Substitutions in a nanobody against a Mortierella lipid transfer protein

The target was the phosphatidylglycerol/phosphatidylinositol transfer protein from an unclassified Mortierella.

Target sequence: MKVNASFVILATAALAVVSAQTGPFTSFADCVTSPTQLTTTSFSLAPVPMCIAKPYCLTTTGTLSTAIIAGAKLAILGKYLQRVVYIDNRDLCTVLAANGTPCPVAAGPITLNMCINVKPNFWPNVPTNFQFQAVNGDGNILFCKAGKIPSFALNL

Starting nanobody, numbered sequentially rather than by an antibody scheme: DVQLVESGGGLVHPGGSLRLSCAASGRTSSISKMGWFRQAPGKDREFVAAINWGSGKTYYADSVQGRFTISRDNDKNSVYLQMNSLKPEDTAVYYCAAAVLLSETNGEDSYDYWGRGTQVTVSS

Folding the sequences together gives this model.
């Protein structure tokens, strides 16, 4: 009687990534044409789709021309059919501090991670035109990024 | 949402002055810029003036530069347009506008909220 022991050893394998594929969204365009204080080399949002009351993170790399200082703010504006359907306005330095880069953030090469919970309100189940704008404590624009991001209302 | 209410319009003689006010209410902490537009009968709405809420930087159309002054009162969530040396060509409905995002352009499409307008008439 032959026992085929080799097929038991298998293992494992491969693994795949589990899960609902929620790879980062990267199809952003600038929403201003003048120079900004952060010159970005990458800008991404994960996870997508964005879900009510769940976190998402904006991650960017680039070069700061000046320090990020207190009074900086991050605005998140969602529009559908030219109507404002989402507004979230945060203290940028509070968001950065919670993600390991407290203000002041020195000029030069930088990676910023900005994690935010989606507000717990009703959320449209359609791709939404989002704009993400940071304004420094001196009133000048750090960055402005726009993208049509998948979103939906959840019955959670 | 944000609501904008204009006031201070009226009838003045050429060379006169008026001061327009715009009060914002609702989610006003979202506002980054406020401005004024005007629309004369039969014409497109045109930019007049704007103020960056954070820095206080101001912008003016060439046709009003030196005659009009925009200012703000952060405590009252209000902007003002002081209009001096008024001309018949300044006759229009004046609209207050507010933007959530800051922009260096002042086209209508960079503003998210609009008031109902106030009439300014400059005539003999």
């Amino acid at each position: 009687m032959k026992v085929n022991a080799s097929f038991v050893i298998l293992a494992t394998a491969a693994l795949a990534v589990v899960s609902a594929q929620t790879g980062p969204f990267t199809s952003f365009a600038d929403c201003v044409t003048s120079p900004t204080q952060l010159t970005t080399t990458s800008f991404s949002l994960a996870p997508v789709p964005m879900c009510i009351a769940k976190p998402y993170c904006l991650t960017t790399t680039g070069t700061l021309s000046t320090a990020i200082i207190a009074g900086a703010k991050l605005a998140i504006l969602g529009k559908y059919l030219q109507r404002v359907v989402y507004i979230d306005n945060r203290d940028l330095c509070t968001v950065l501090a919670a993600n390991g880069t407290p203000c002041p953030v020195a000029a030069g090469p930088i990676t910023l991670n900005m994690c935010i919970n989606v507000k717990p309100n009703f959320w449209p189940n359609v791709p939404t035109n989002f704009q993400f704008q940071a304004v420094n404590g001196d009133g000048n624009i750090l960055f402005c990024k726009a993208g049509k991001i998948p979103s939906f209302a959840l019955n959670l | 949402d944000v609501q904008l209410v204009e006031s201070g319009g009226g009838l003045v003689h050429p060379g006169g002055s008026l001061r327009l006010s715009c009060a914002a209410s609702g989610r006003t902490s979202s506002i980054s810029k406020m401005g004024w537009f005007r629309q004369a009968p039969g014409k497109d709405r045109e930019f007049v003036a704007a103020i960056n809420w954070g820095s206080g930087k101001t912008y003016y159309a060439d046709s009003v530069q030196g005659r009009f002054t925009i200012s703000r009162d952060n405590d009252k969530n209000s902007v003002y347009l002081q209009m001096n040396s008024l001309k018949p060509e300044d006759t229009a409905v004046y609209y207050c506008a507010a933007a959530v995002l800051l922009s260096e352009t002042n086209g209508e499409d960079s503003y998210d909220y609009w008031g109902r307008g106030t009439q300014v008439t400059v005539s003999s």

All structures and binding effects described here were predicted by computation, not measured.

The first mutant combined S29L in the nanobody's CDR1 with L101Y in CDR3. S29 had only grazed target K73 and N89, whereas L101 had rested against target strand residues L77, Q131 and Q133. The model suggested that the pair left affinity far lower than before. No reliable binding arrangement emerged. Tyrosine may have been too bulky for the leucine's place, although S29L could also have contributed.

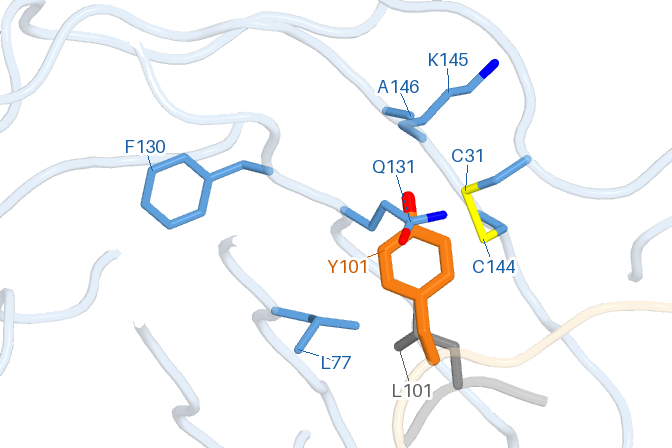
L101Y overlaid on the earlier pose near target L77, F130 and Q131, with the old side chain gray, the new one orange and target residues blue. Here and below, any dashes link polar atoms that lie close in one sampled model; the text follows the consensus of the predictions, so the two can differ.

The starting design remained the current lead and next received L101S and Y113I. These replaced the same leucine and a CDR3 tyrosine that had brushed target V84 and I87. The result was a large predicted loss of affinity. The complex could not be modelled with confidence, plausibly because a small, polar serine could not cover the hydrophobic target L77.

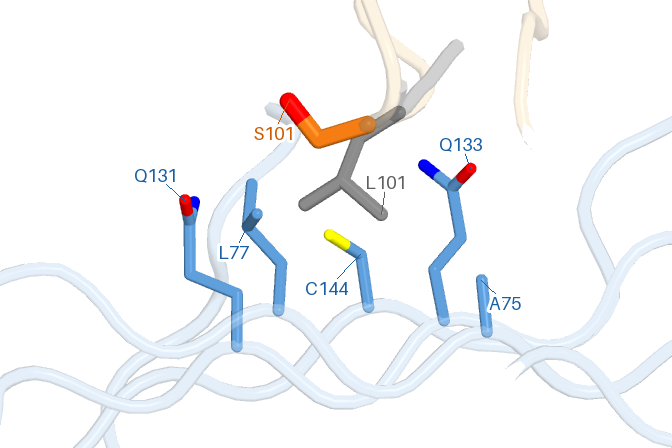
L101S overlaid on the earlier pose, with target A75, L77, Q131 and Q133.

V100L, L102E and E104Y all fell in CDR3. V100 had leaned on target L77, and E104 had just reached target S34. L102 had lain against target V135 and I141 while its backbone hydrogen-bonded to target Q133. Together the substitutions severely compromised predicted affinity. There was no dependable pose to inspect, but placing a charged glutamate against two hydrophobic side chains was one likely cost.

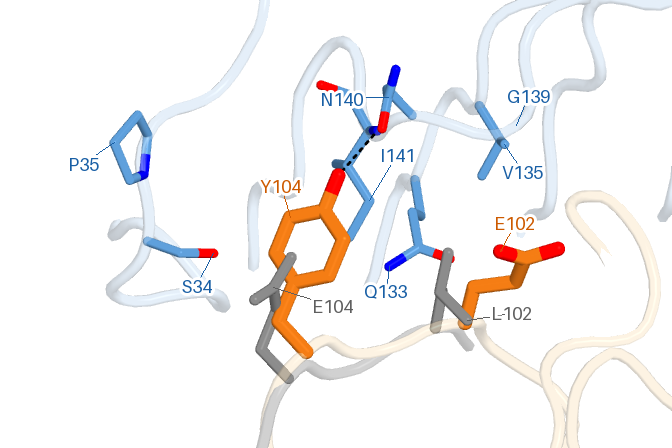
L102E and E104Y with target S34, Q133, V135 and I141.

Next came R27L, S55D and Y113D. R27 in CDR1 had skimmed target I87, Y113 had skimmed target V84 and I87, and S55 in CDR2 had lacked a steady partner. Modelled affinity came out lower than before. L27 still brushed target I87, D55 grazed target G139, and D113 made no lasting contact, while binder E104 gained a hydrogen bond to target S34. Exchanging an aromatic ring for a charge beside a hydrophobic patch may have outweighed that bond.

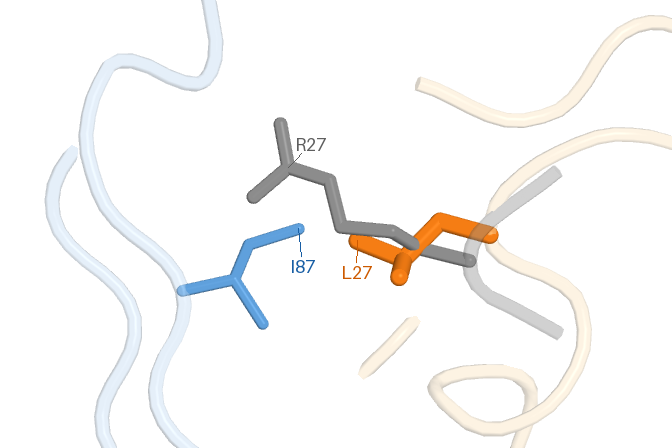
R27L beside target I87.

S32N, N52S and L102Y altered all three CDRs. S32 had made no steady contact, N52 had barely reached target G139, and L102 had covered target V135 and I141. This mutant gave a predicted affinity loss. Y102 kept the backbone bond to target Q133 and the packing on I141, but not on V135, and neither N32 nor S52 engaged the target. A poorer fit of the ring was one possible cause.

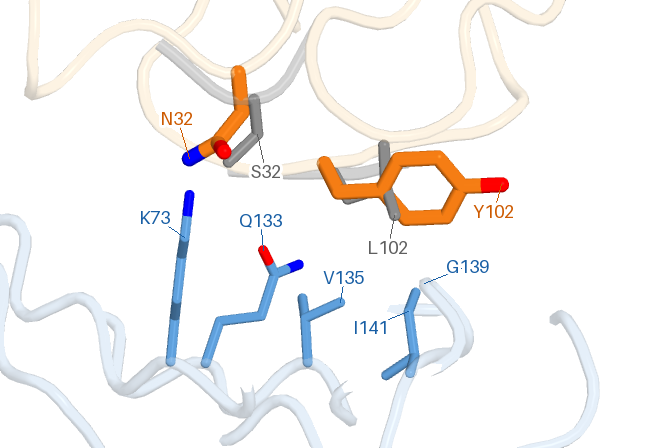
L102Y and S32N with target K73, Q133, V135 and I141.

S32R, L102N and Y113F again replaced the unengaged serine and the leucine on target V135 and I141, along with the tyrosine bordering target V84 and I87. The combination spared predicted affinity, leaving it about level, and was not carried forward. N102 kept its backbone bond to target Q133 and its contact with I141 but lost V135. Binder R32 and S30 hydrogen-bonded to target N89, and F113 settled onto target V84 and I87. These gains may have offset the loss of leucine's hydrophobic surface.

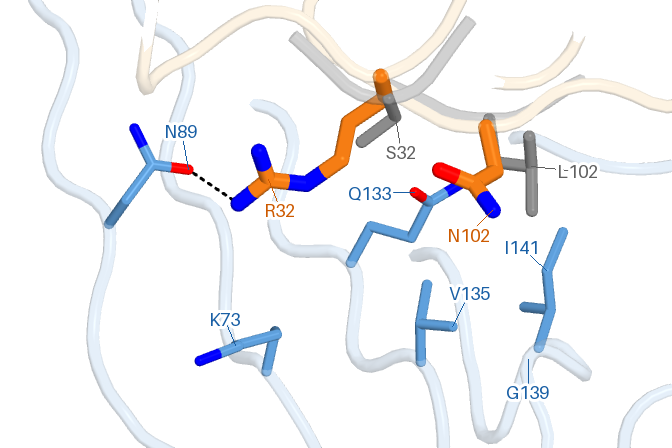
L102N and S32R with target N89, Q133, V135 and I141.

S30N, V100A and L101Y changed residues that had packed against the target's strands: S30 on I87, V100 on L77, and L101 on L77, Q131 and Q133. The model put affinity far below that of the current lead. It could not place the nanobody confidently. Shrinking one side chain and enlarging its neighbor may have spoiled the fit around target L77.

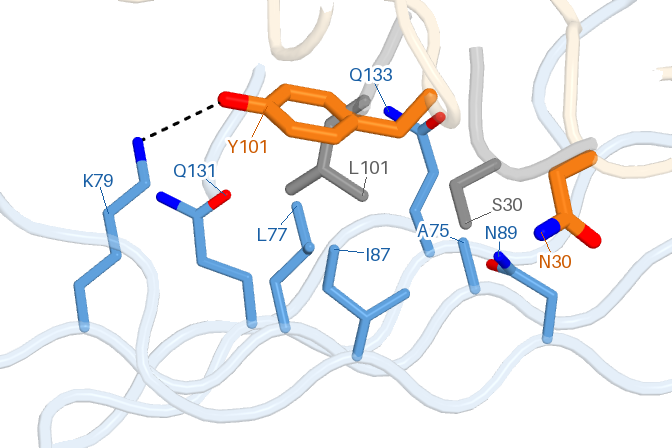
L101Y and S30N with target L77, I87, N89, Q131 and Q133.

Another mutant joined S29Y, L101Y and Y113L. Of the old residues, only L101 had packed firmly, over target L77, Q131 and Q133. Predicted affinity fell steeply, and no convincing complex formed in the model. Tyrosine at binder position 101 had now fared badly with different companions, which pointed to a size or shape limit there without isolating it.

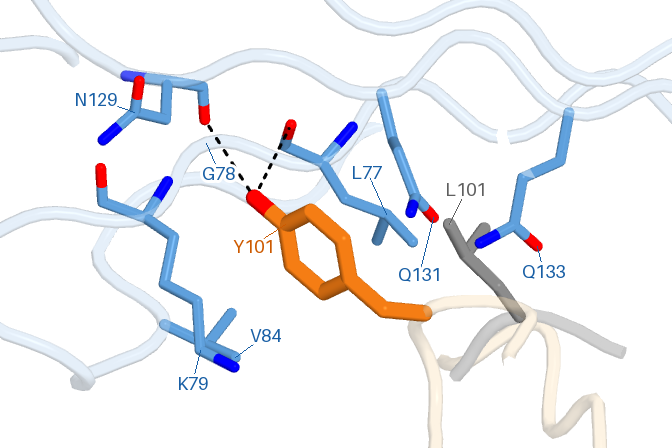
L101Y with target L77, K79, Q131 and Q133.

K33R in CDR1 was then combined with E104D and D109G in CDR3. Neither K33 nor D109 had touched the target steadily, and E104 had only brushed target S34. The substitutions boosted predicted affinity, and this mutant became the current lead. D104 nestled against the target loop V32, T33 and S34, hydrogen-bonding to both backbone and side chains of the last two. Aspartate is one methylene shorter than glutamate and probably held its carboxylate at a better distance from these donors. R33 and G109 made no steady contacts, so E104D was the likeliest contributor, though it was not tested alone.

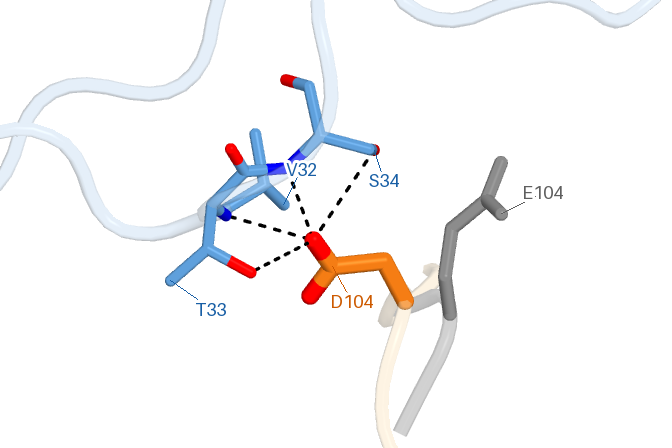
E104D with target V32, T33 and S34.

On this background, R27K, L101A and Y113F replaced the leucine over target L77, Q131 and Q133 and two residues at the fringe of target I87. The model suggested much lower affinity than before, and offered no trustworthy pose. The changes at 27 and 113 were conservative, so the likelier cause was that alanine was too short to replace leucine's packing.

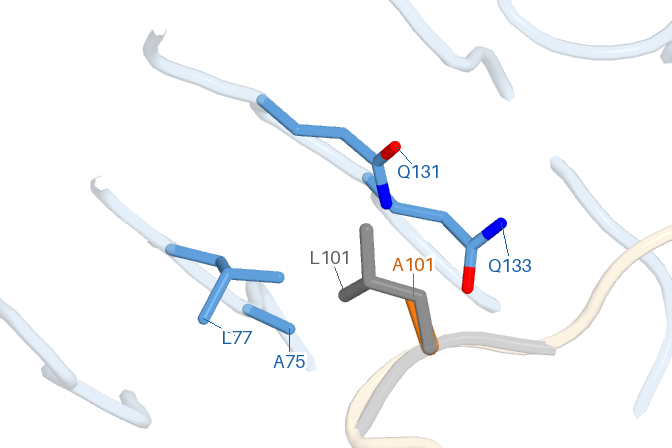
L101A with target A75, L77, Q131 and Q133.

W53V in CDR2 came with S103P and D104P in CDR3. W53 and S103 had no regular target partners, while D104 had gripped the target loop from V32 to S34. The outcome was a predicted loss of affinity. P104 retained only packing on target V32, consistent with a side chain unable to hydrogen-bond. Binder V100, L101 and D112 gained packing on target I87, A75 and K79 respectively, apparently too little to compensate.

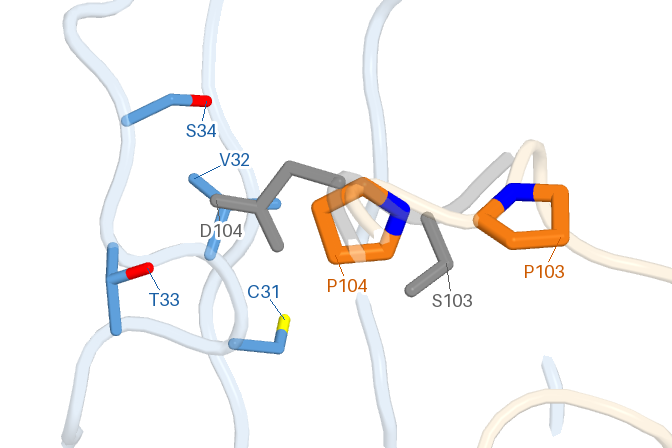
D104P and S103P with target C31, V32, T33 and S34.

S32A and L101I changed a serine without steady contacts and the leucine on target L77, Q131 and Q133. The pair raised computed affinity and was carried into the current lead. I101 met the same target residues, and A32 stayed unengaged. Binder R27 and V100 gained packing on target I87, while L102 lost its packing on target V135 and D104 on target S34. Isoleucine preserves leucine's size and hydrophobicity, which may explain why it was tolerated when tyrosine, serine and alanine seemed not to be. The contacts did not clearly explain the gain itself.

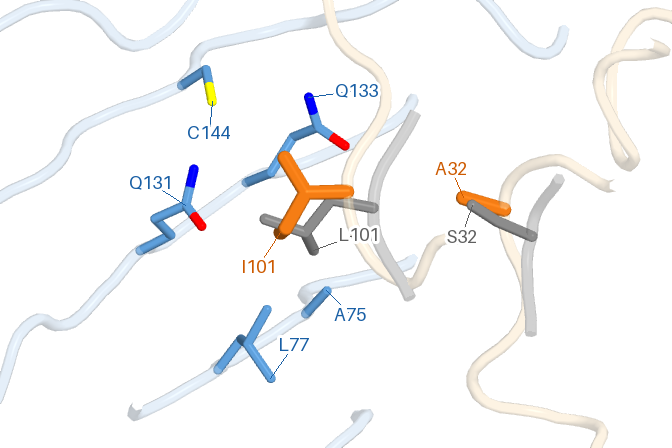
L101I and S32A with target A75, L77, Q131 and Q133.

R27M, D104L and Y113H followed. R27 had rested on target I87 near the like-charged target K119, D104 had hydrogen-bonded to target T33 and S34, and Y113 had grazed target V84 and I87. Modelled affinity ended far lower than before, with no reliable placement of the nanobody. Leucine's side chain cannot accept hydrogen bonds, so losing the hold on the target loop was a reasonable explanation.

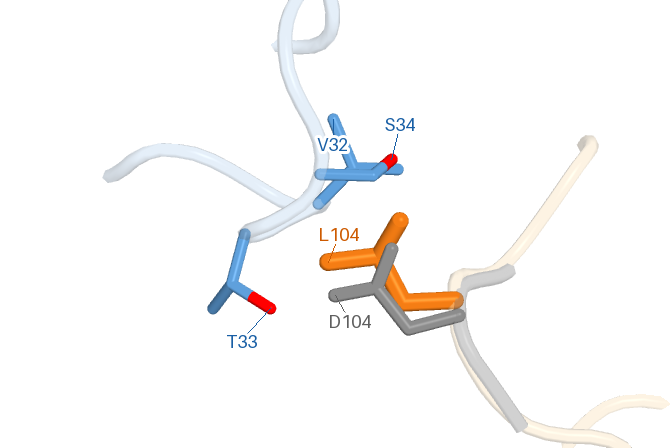
D104L overlaid on the earlier pose, with target V32, T33 and S34.

R27W, S29R and D112T replaced that same arginine on target I87, a serine whose backbone had bonded to target N89, and a CDR3 aspartate salt-bridged to target K79. This mutant brought a predicted affinity gain and became the current lead. W27 spread across target I87, D88 and N89, and R29 made a backbone hydrogen bond to target K73. T112 only brushed target V84 and I87, but target K79 found a new partner in the backbone of binder G109. Binder S30 and V100 lost their packing on target I87, and D104 lost a hydrogen bond to target S34. The broad indole ring, together with relief of repulsion near target K119, may have more than repaid these losses.

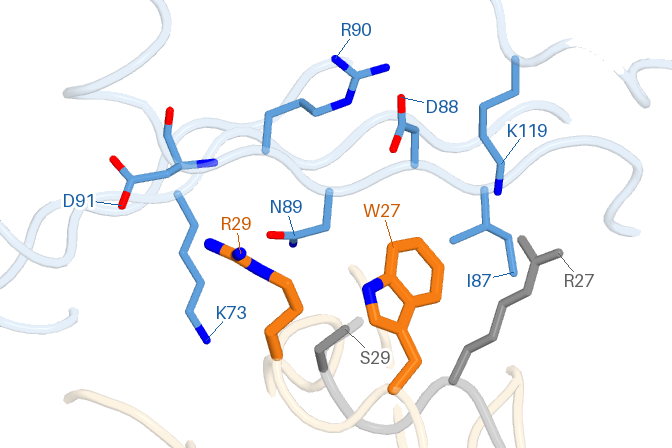
R27W and S29R with target K73, I87, D88, N89 and K119.

W27V, L102H and Y113F changed the tryptophan over target I87, D88 and N89, the leucine on target I141, and the tyrosine just touching target I87. The substitutions sharply compromised predicted affinity. V27 had no steady contact, and binder S55 lost its packing on target G139. H102 kept the backbone bond and packed against target Q133 and I141, while F113 met target I87 and binder S30 met target N89. Removal of the tryptophan's surface seemed the main cost, although the more polar histidine may have added to it.

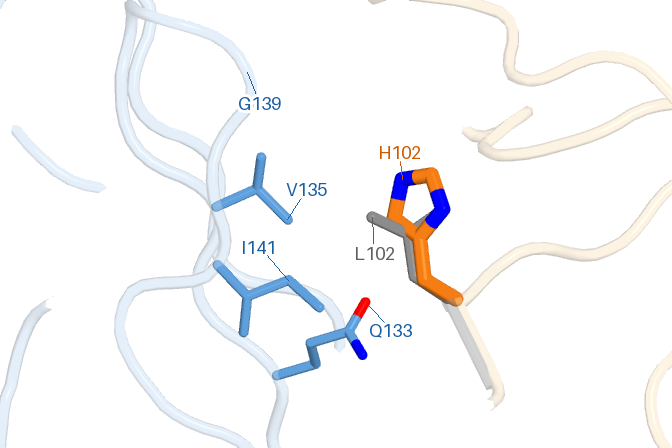
L102H with target Q133, V135, G139 and I141.

The best design overall therefore carried R27W, S29R, S32A, K33R, L101I, E104D, D109G and D112T. It was predicted to bind far better than the starting nanobody, with a confidently modelled interface.

Final sequence: DVQLVESGGGLVHPGGSLRLSCAASGWTRSIARMGWFRQAPGKDREFVAAINWGSGKTYYADSVQGRFTISRDNDKNSVYLQMNSLKPEDTAVYYCAAAVILSDTNGEGSYTYWGRGTQVTVSS

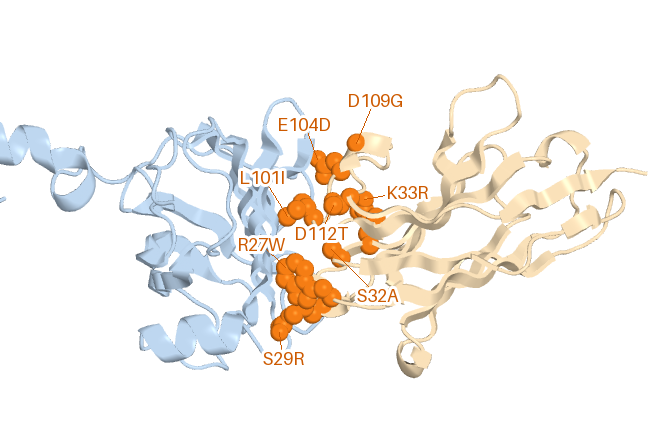
The final complex, with the target pale blue, the binder pale orange and side chains that differ from the start as orange spheres.

Because substitutions always came in groups, the preferences at each position remain inferences. The predictions favored a CDR3 with medium-sized aliphatic side chains: V100 on target L77, I101 on target A75, L77 and Q133, and L102 on target I141 with its backbone bonded to target Q133. They also favored a short hydrogen-bond acceptor, aspartate, at binder position 104 against the target loop around T33, and a broad aromatic at binder position 27 over target I87 to N89. Backbone bonds from binder R29 and G109 to target K73 and K79, and packing of S55 on target G139, completed the interface, which no longer relied on the original salt bridge.

The predictions argued against tyrosine or very small residues at binder position 101, hydrophobic or aromatic residues or proline at 104, and trimming W27 to valine. At 102, glutamate and aromatic rings appeared only in poorer mutants and asparagine only broke even alongside new contacts elsewhere, leaving leucine the favored choice.